# Fitting a minibinder to a DUF4296 protein

How does a binder cover a surface where oily side chains lie among charged ones, without stranding those charges away from water? A DUF4296 domain-containing protein from a Bacteroidales bacterium poses this problem to our 65-residue minibinder. Every structure here is modelled, and every binding effect is a prediction, not a measurement.

Target: MEKYFLIEIINFVVHKGNKKHPMRKFISTLAIFAAMIQYAPAIAQSQEIDPIDLASKMVDQLIKDYDIDVAQAFKVDTMLQNSYTAYYAELDKLTKSGAVTSQSYQYLSDKWGDYIDKAFEKIFTTEQWNKYMKGDNGKSKKKRDKRLAELQDAINK

Starting binder: MTKEELIELALIMGKYFRKDLEEKVEENGELTEEDFEEILEKNLDAFEENPELQKDFLKFIKKNQ

Residues are the binder's unless marked as the target's.

## Arginine in place of Ile7, leucine in place of Glu22, phenylalanine in place of Leu44

Q: Ile7, in helix 1, nestles among target Ile63, Asp69, Val70 and Ala73; Glu22 meets target Phe74, and Leu44 target Ile7. Do these changes strengthen, weaken or preserve binding?

A: They weaken it, by this estimate. No reliable pose emerges; arginine may suit that largely oily patch poorly.

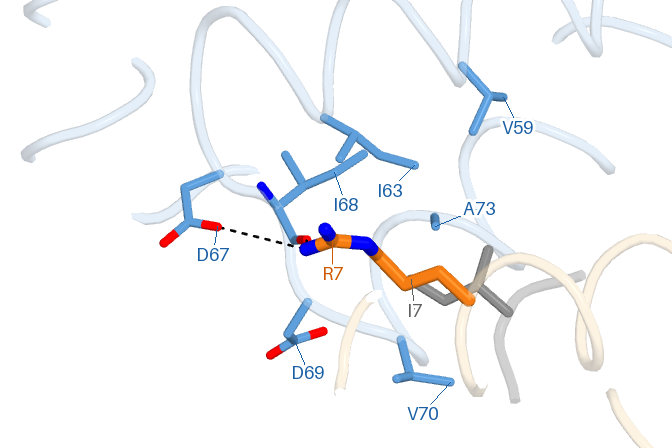
Arginine (new, orange) in place of Ile7 (old, gray), with target Ile63, Val70 and Ala73 (blue). In every panel, a dashed line is a polar contact in that particular model; the text counts only contacts that most of the models share.

## Arginine in place of Leu11, tyrosine in place of Arg18, isoleucine in place of Glu22

Q: Leu11 touches target Ser56, Val59 and Asp77. In helix 2, Arg18 salt-bridges that aspartate and joins Glu22 against target Phe74. Do these changes favour binding?

A: They are predicted to disfavour it. Placement becomes uncertain, possibly through losing Arg18's polar bonds.

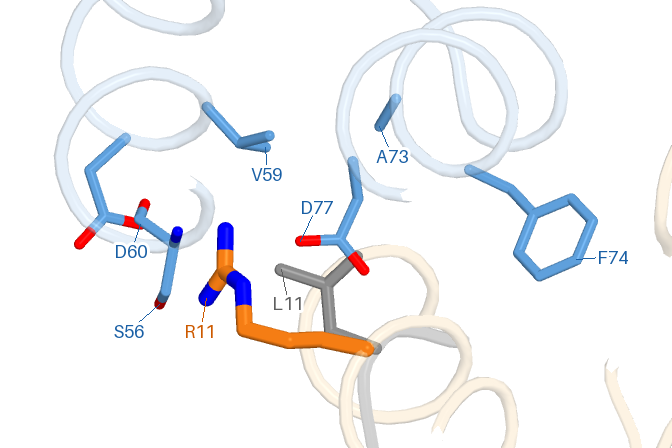
Arginine in place of Leu11, overlaid on the earlier pose, with target Val59 and Asp77.

## Glutamine in place of Glu33

Q: Glu33, in helix 3, rests against target Val14. How does this mutant stack up against the running best?

A: Ahead on predicted binding, so it carries forward. Gln33 keeps the contact and hydrogen-bonds to that valine's backbone, though Arg18 loses its bond to target Gln81. The amide probably helps by donating a hydrogen bond, which glutamate cannot.

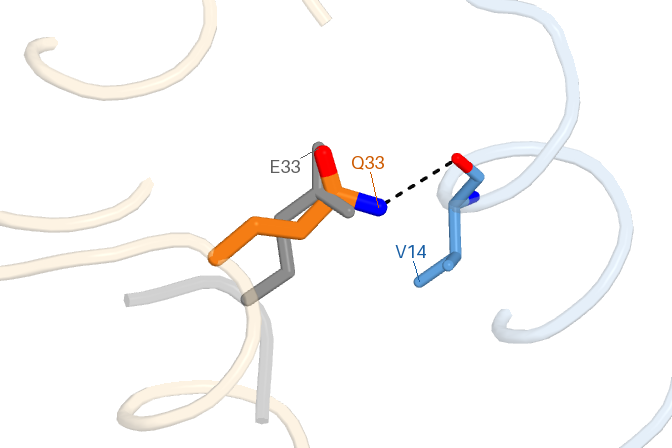
Glutamine in place of Glu33, with target Val14.

## Glutamine in place of Leu31 and Glu48, glutamate in place of Lys63

Q: Loop residue Leu31 covers target Val70 and Phe74, Glu48 grazes target Lys3 and Leu6, and Lys63 lacks a steady partner. What happens to binding?

A: Predicted binding deteriorates sharply. The pose is unresolved; polar glutamine may cover those greasy residues poorly.

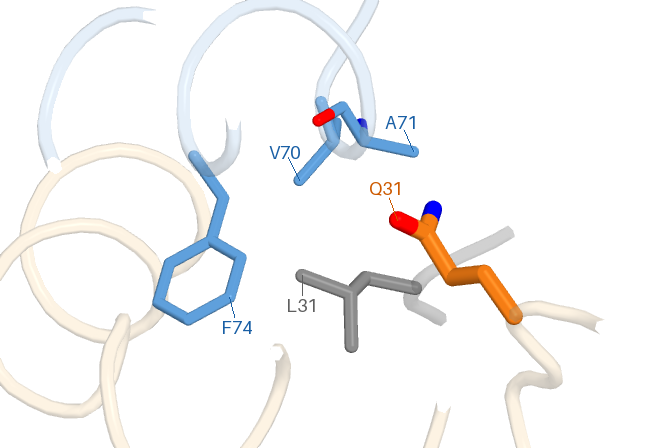
Glutamine in place of Leu31, overlaid on the earlier pose, with target Val70 and Phe74.

## Glutamine in place of Leu6 and Glu22, lysine in place of Ile61

Q: Leu6 touches target Val70, Glu22 target Phe74, and Ile61, in helix 4, target Ile9 and Phe12. Is this mutant a weaker binder?

A: Not weaker, just about equivalent as modelled, so the running best stays. Both glutamines keep those contacts, and Lys61 salt-bridges target Glu8. Lost packing by Phe36 and Leu40 may offset that gain.

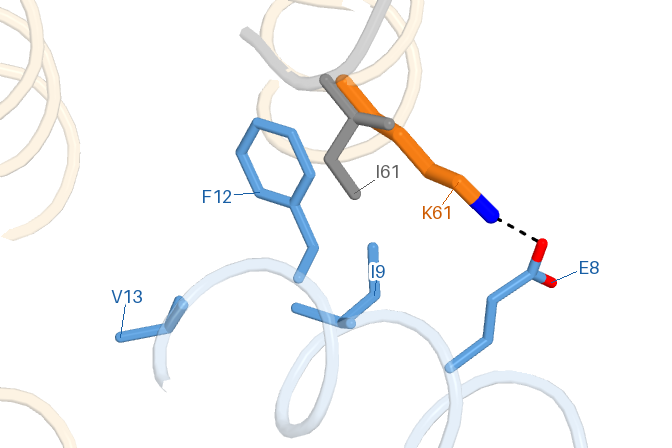
Lysine in place of Ile61, with target Glu8 and Phe12.

## Lysine in place of Ile61

Q: Now only Ile61, against target Ile9 and Phe12, changes. Is this an improvement?

A: No, a large predicted regression, with no dependable pose. Lysine's effect here apparently depends on its companions.

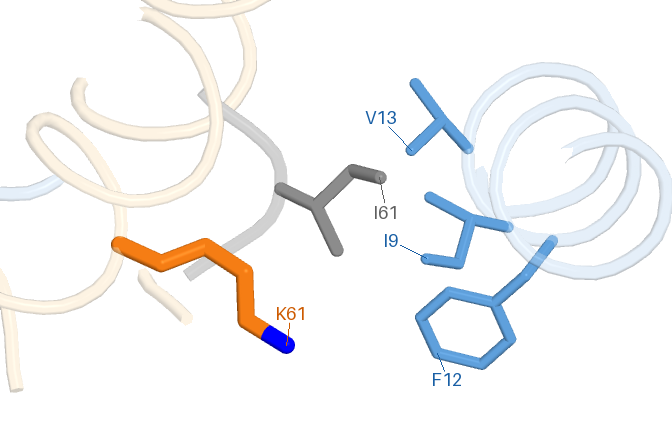
Lysine in place of Ile61, overlaid on the earlier pose, with target Ile9 and Phe12.

## Proline in place of Glu37, lysine in place of Leu40, arginine in place of Gln54

Q: Glu37 meets target Val14 and Leu40 target Ile10, while Gln54 has no lasting contact. What is your estimate for binding?

A: Much weaker, by this estimate. Docking is uncertain; proline may disrupt helix 3, and lysine brings charge to an oily contact.

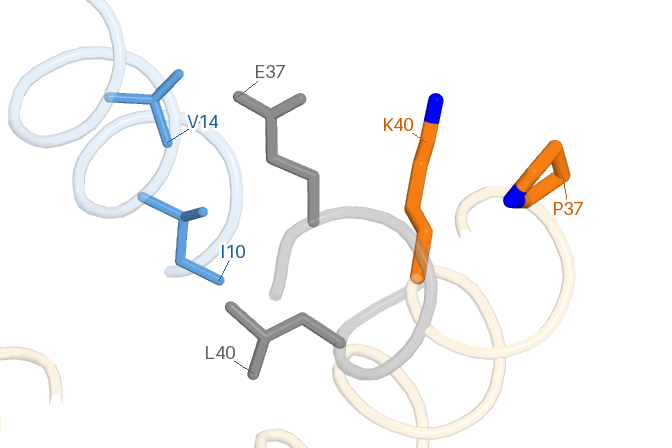
Lysine in place of Leu40 and proline in place of Glu37, overlaid on the earlier pose, with target Ile10 and Val14.

## Serine in place of Arg18

Q: Arg18 lies along target Phe74 and hydrogen-bonds to target Thr78. Does serine favour or disfavour binding?

A: It disfavours predicted binding, leaving the pose unsettled. Serine is probably too short to supply either contact.

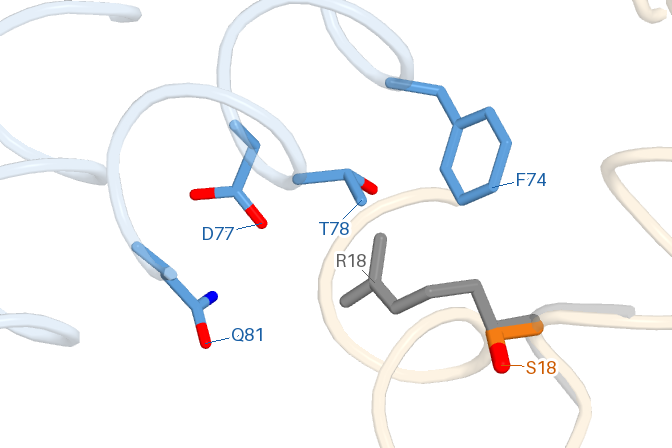
Serine in place of Arg18, with target Phe74, Asp77 and Thr78.

## Glutamine in place of Lys15, lysine in place of Leu58

Q: Neither original residue consistently touches the target. How does this mutant compare with the running best?

A: Far behind on computed binding. It has no trustworthy pose, and the contacts do not explain why.

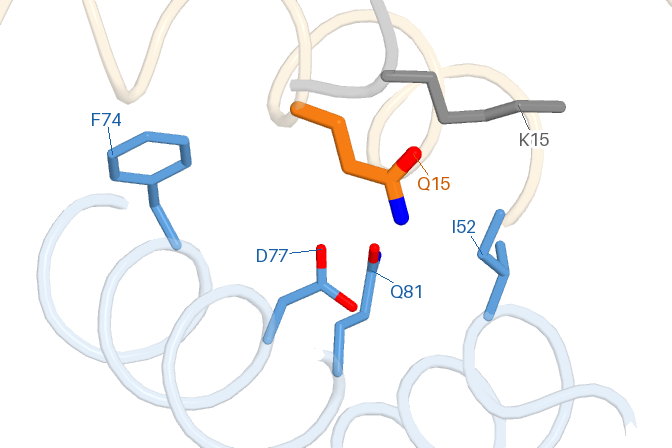
Glutamine in place of Lys15, overlaid on the earlier pose, with target Ile52 and Gln81.

## Tryptophan in place of Glu30, phenylalanine in place of Lys63

Q: Glu30 brushes target Ala71 from a loop; Lys63 has no regular partner. What happens to binding?

A: Expect a steep decline. Placement is unclear, and such sparse contacts offer no explanation.

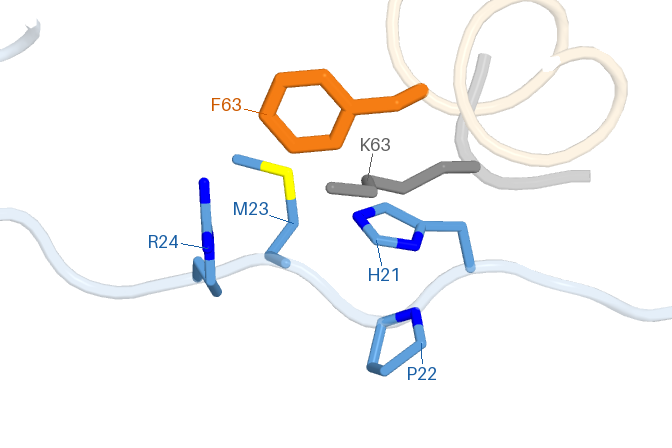
Phenylalanine in place of Lys63, with target His21 through Arg24.

## Asparagine in place of Glu48, lysine in place of Leu58 and Ile61

Q: Glu48 skims target Lys3 and Leu6, Leu58 lacks steady contact, and Ile61 meets target Ile9 and Phe12. Do these changes weaken binding?

A: No, it is predicted stronger, in fact, and all three carry forward. The pose shifts, yet none of the new residues holds a steady contact, leaving the gain unexplained.

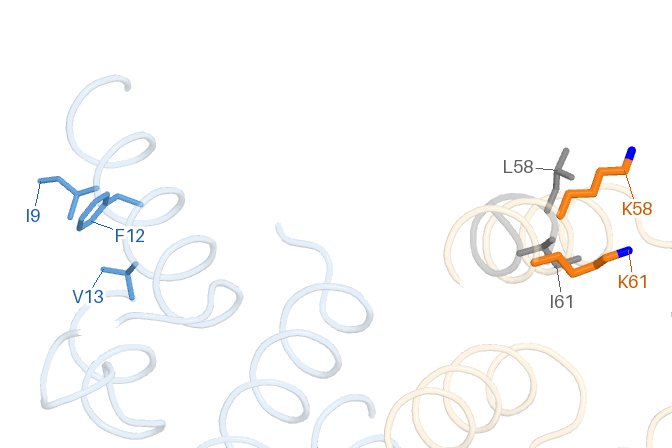
Lysine in place of Ile61 and Leu58, with target Ile9, Phe12 and Val13.

## Tryptophan in place of Lys3, valine in place of Ile7, serine in place of Glu22

Q: Lys3 salt-bridges target Asp67 and hydrogen-bonds to target Ile68's backbone. Ile7 meets target Ile63, Val70 and Ala73, and Glu22 target Phe74. Is this mutant an improvement?

A: No, a large computed regression, without a convincing pose. Losing the salt bridge and shortening two packing side chains could each contribute.

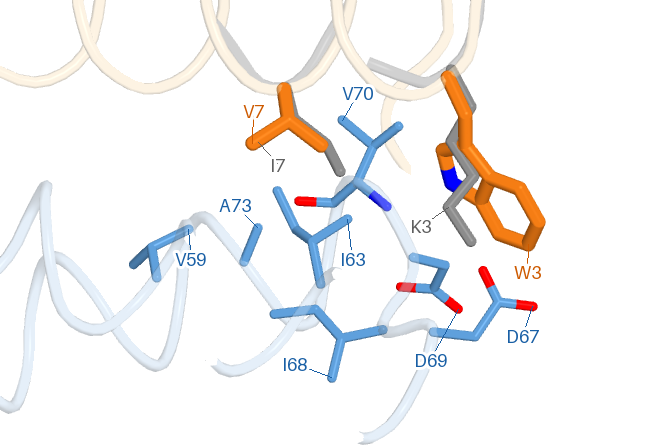
Valine in place of Ile7 and tryptophan in place of Lys3, overlaid on the earlier pose, with target Ile63, Asp67 and Val70.

## Glutamine in place of Glu22, alanine in place of Leu44, methionine in place of Phe57

Q: Glu22 touches target Phe74; the others currently lack steady partners. Does binding strengthen, weaken or hold?

A: It strengthens, by this estimate, and all three stay. In a shifted pose, Gln22 retains target Phe74, Ala44 grazes target Leu6, and Met57 reaches target Ile9. Met1 and Glu5 engage target Lys16. These additions may explain the gain, though no change earns individual credit.

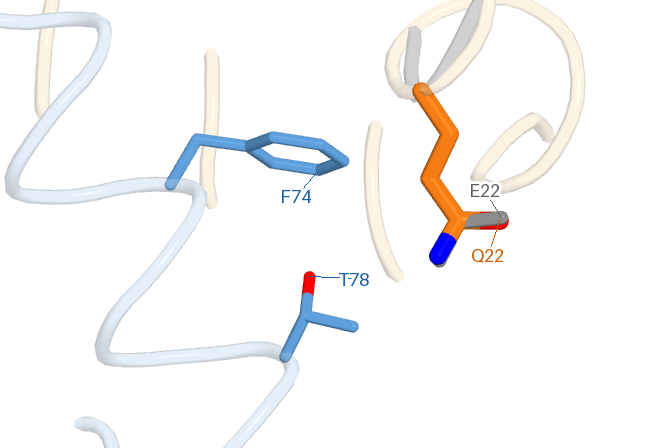
Glutamine in place of Glu22, the old binder overlaid on the new pose, with target Phe74 and Thr78.

## Asparagine in place of Glu4, glutamate in place of Lys15, aspartate in place of Gln65

Q: The originals lightly brush target Ile63, Ile52 and Phe12, respectively. Do these changes favour binding?

A: They strongly disfavour modelled binding. No clear pose results, which such faint contacts cannot explain.

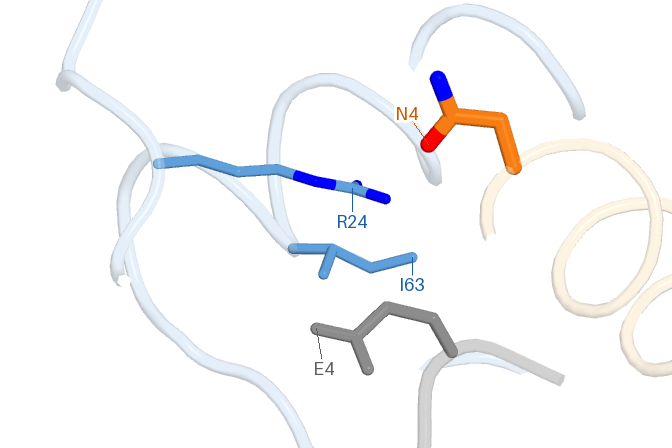
Asparagine in place of Glu4, overlaid on the earlier pose, with target Arg24 and Ile63.

## Phenylalanine in place of Gly29, methionine in place of Leu31, valine in place of Gln65

Q: Leu31 covers target Val70 and Phe74; Gly29 skims target Ala71, and Gln65 target Phe12. Where does this mutant stand?

A: Far behind the running best on predicted binding, and uncertainly placed. The loop may need glycine's flexibility or leucine's shape.

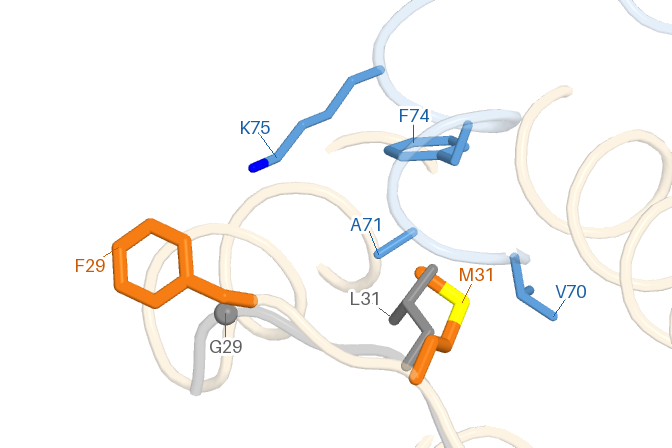
Methionine in place of Leu31 and phenylalanine in place of Gly29, with target Val70, Ala71 and Phe74.

## Glutamine in place of Lys15, valine in place of Glu37

Q: Lys15, in helix 1, grazes target Ile52; Glu37 lies against target Ile10 and Val14. What happens to binding?

A: Predicted binding improves, and both changes stay. Gln15 contacts target Ile52 and hydrogen-bonds to target Gln81, while Val37 meets target Ile10 and Val13. Valine plausibly suits those oily neighbours better than a carboxylate, but either change could be responsible.

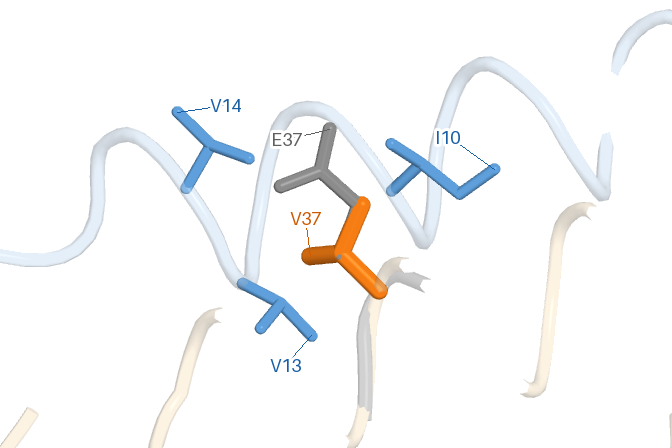
Valine in place of Glu37, with target Ile10, Val13 and Val14.

## Lysine in place of Gln15, glutamate in place of Gln22, isoleucine in place of Lys61

Q: Gln15 engages target Ile52 and Gln81, and Gln22 target Phe74. Lys61 now lies along target Ile9 and Phe12 and salt-bridges target Glu8. Is this mutant weaker?

A: Yes, much weaker as predicted. Glu22 and Ile61 still pack, but position 15's hydrogen bond and position 61's salt bridge vanish. Those losses may outweigh gains elsewhere, including Glu4's bridge to target Arg24.

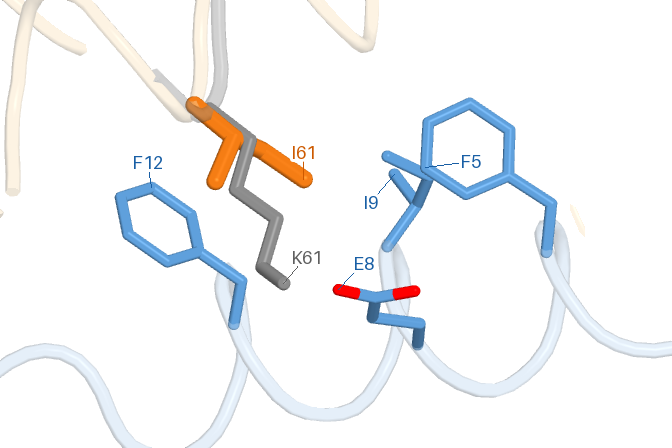
Isoleucine in place of Lys61, with target Glu8, Ile9 and Phe12.

## What this target wants

The overall best is the mutant that adds Gln15 and Val37, predicted to bind far better than the start. It also carries Gln22, Gln33, Ala44, Asn48, Met57, Lys58 and Lys61.

Final binder: MTKEELIELALIMGQYFRKDLQEKVEENGELTQEDFVEILEKNADAFNENPELQKDMKKFKKKNQ

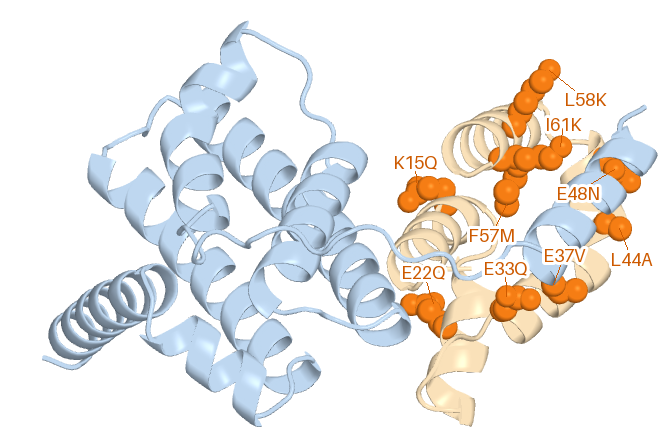
The final complex, target pale blue and binder pale orange, with changed side chains as orange spheres.

The predictions favour nonpolar cover for two patches: Ile7, Leu11 and Leu31 over target Val59, Ile63, Val70 and Phe74, and Val37, Leu40, Phe47 and Met57 along the target helix from Phe5 to Val13. Around these, they favour long, positive side chains at 3 and 18, facing target Asp67 and Asp77, and hydrogen-bonding amides at 15 and 33. Lysine at 61 is favoured only alongside other changes.

They disfavour shortening Arg18 to serine and, judging from combined changes, putting charge at 7, 11 or 40, proline in helix 3, or bulky aromatics in the loop before Leu31.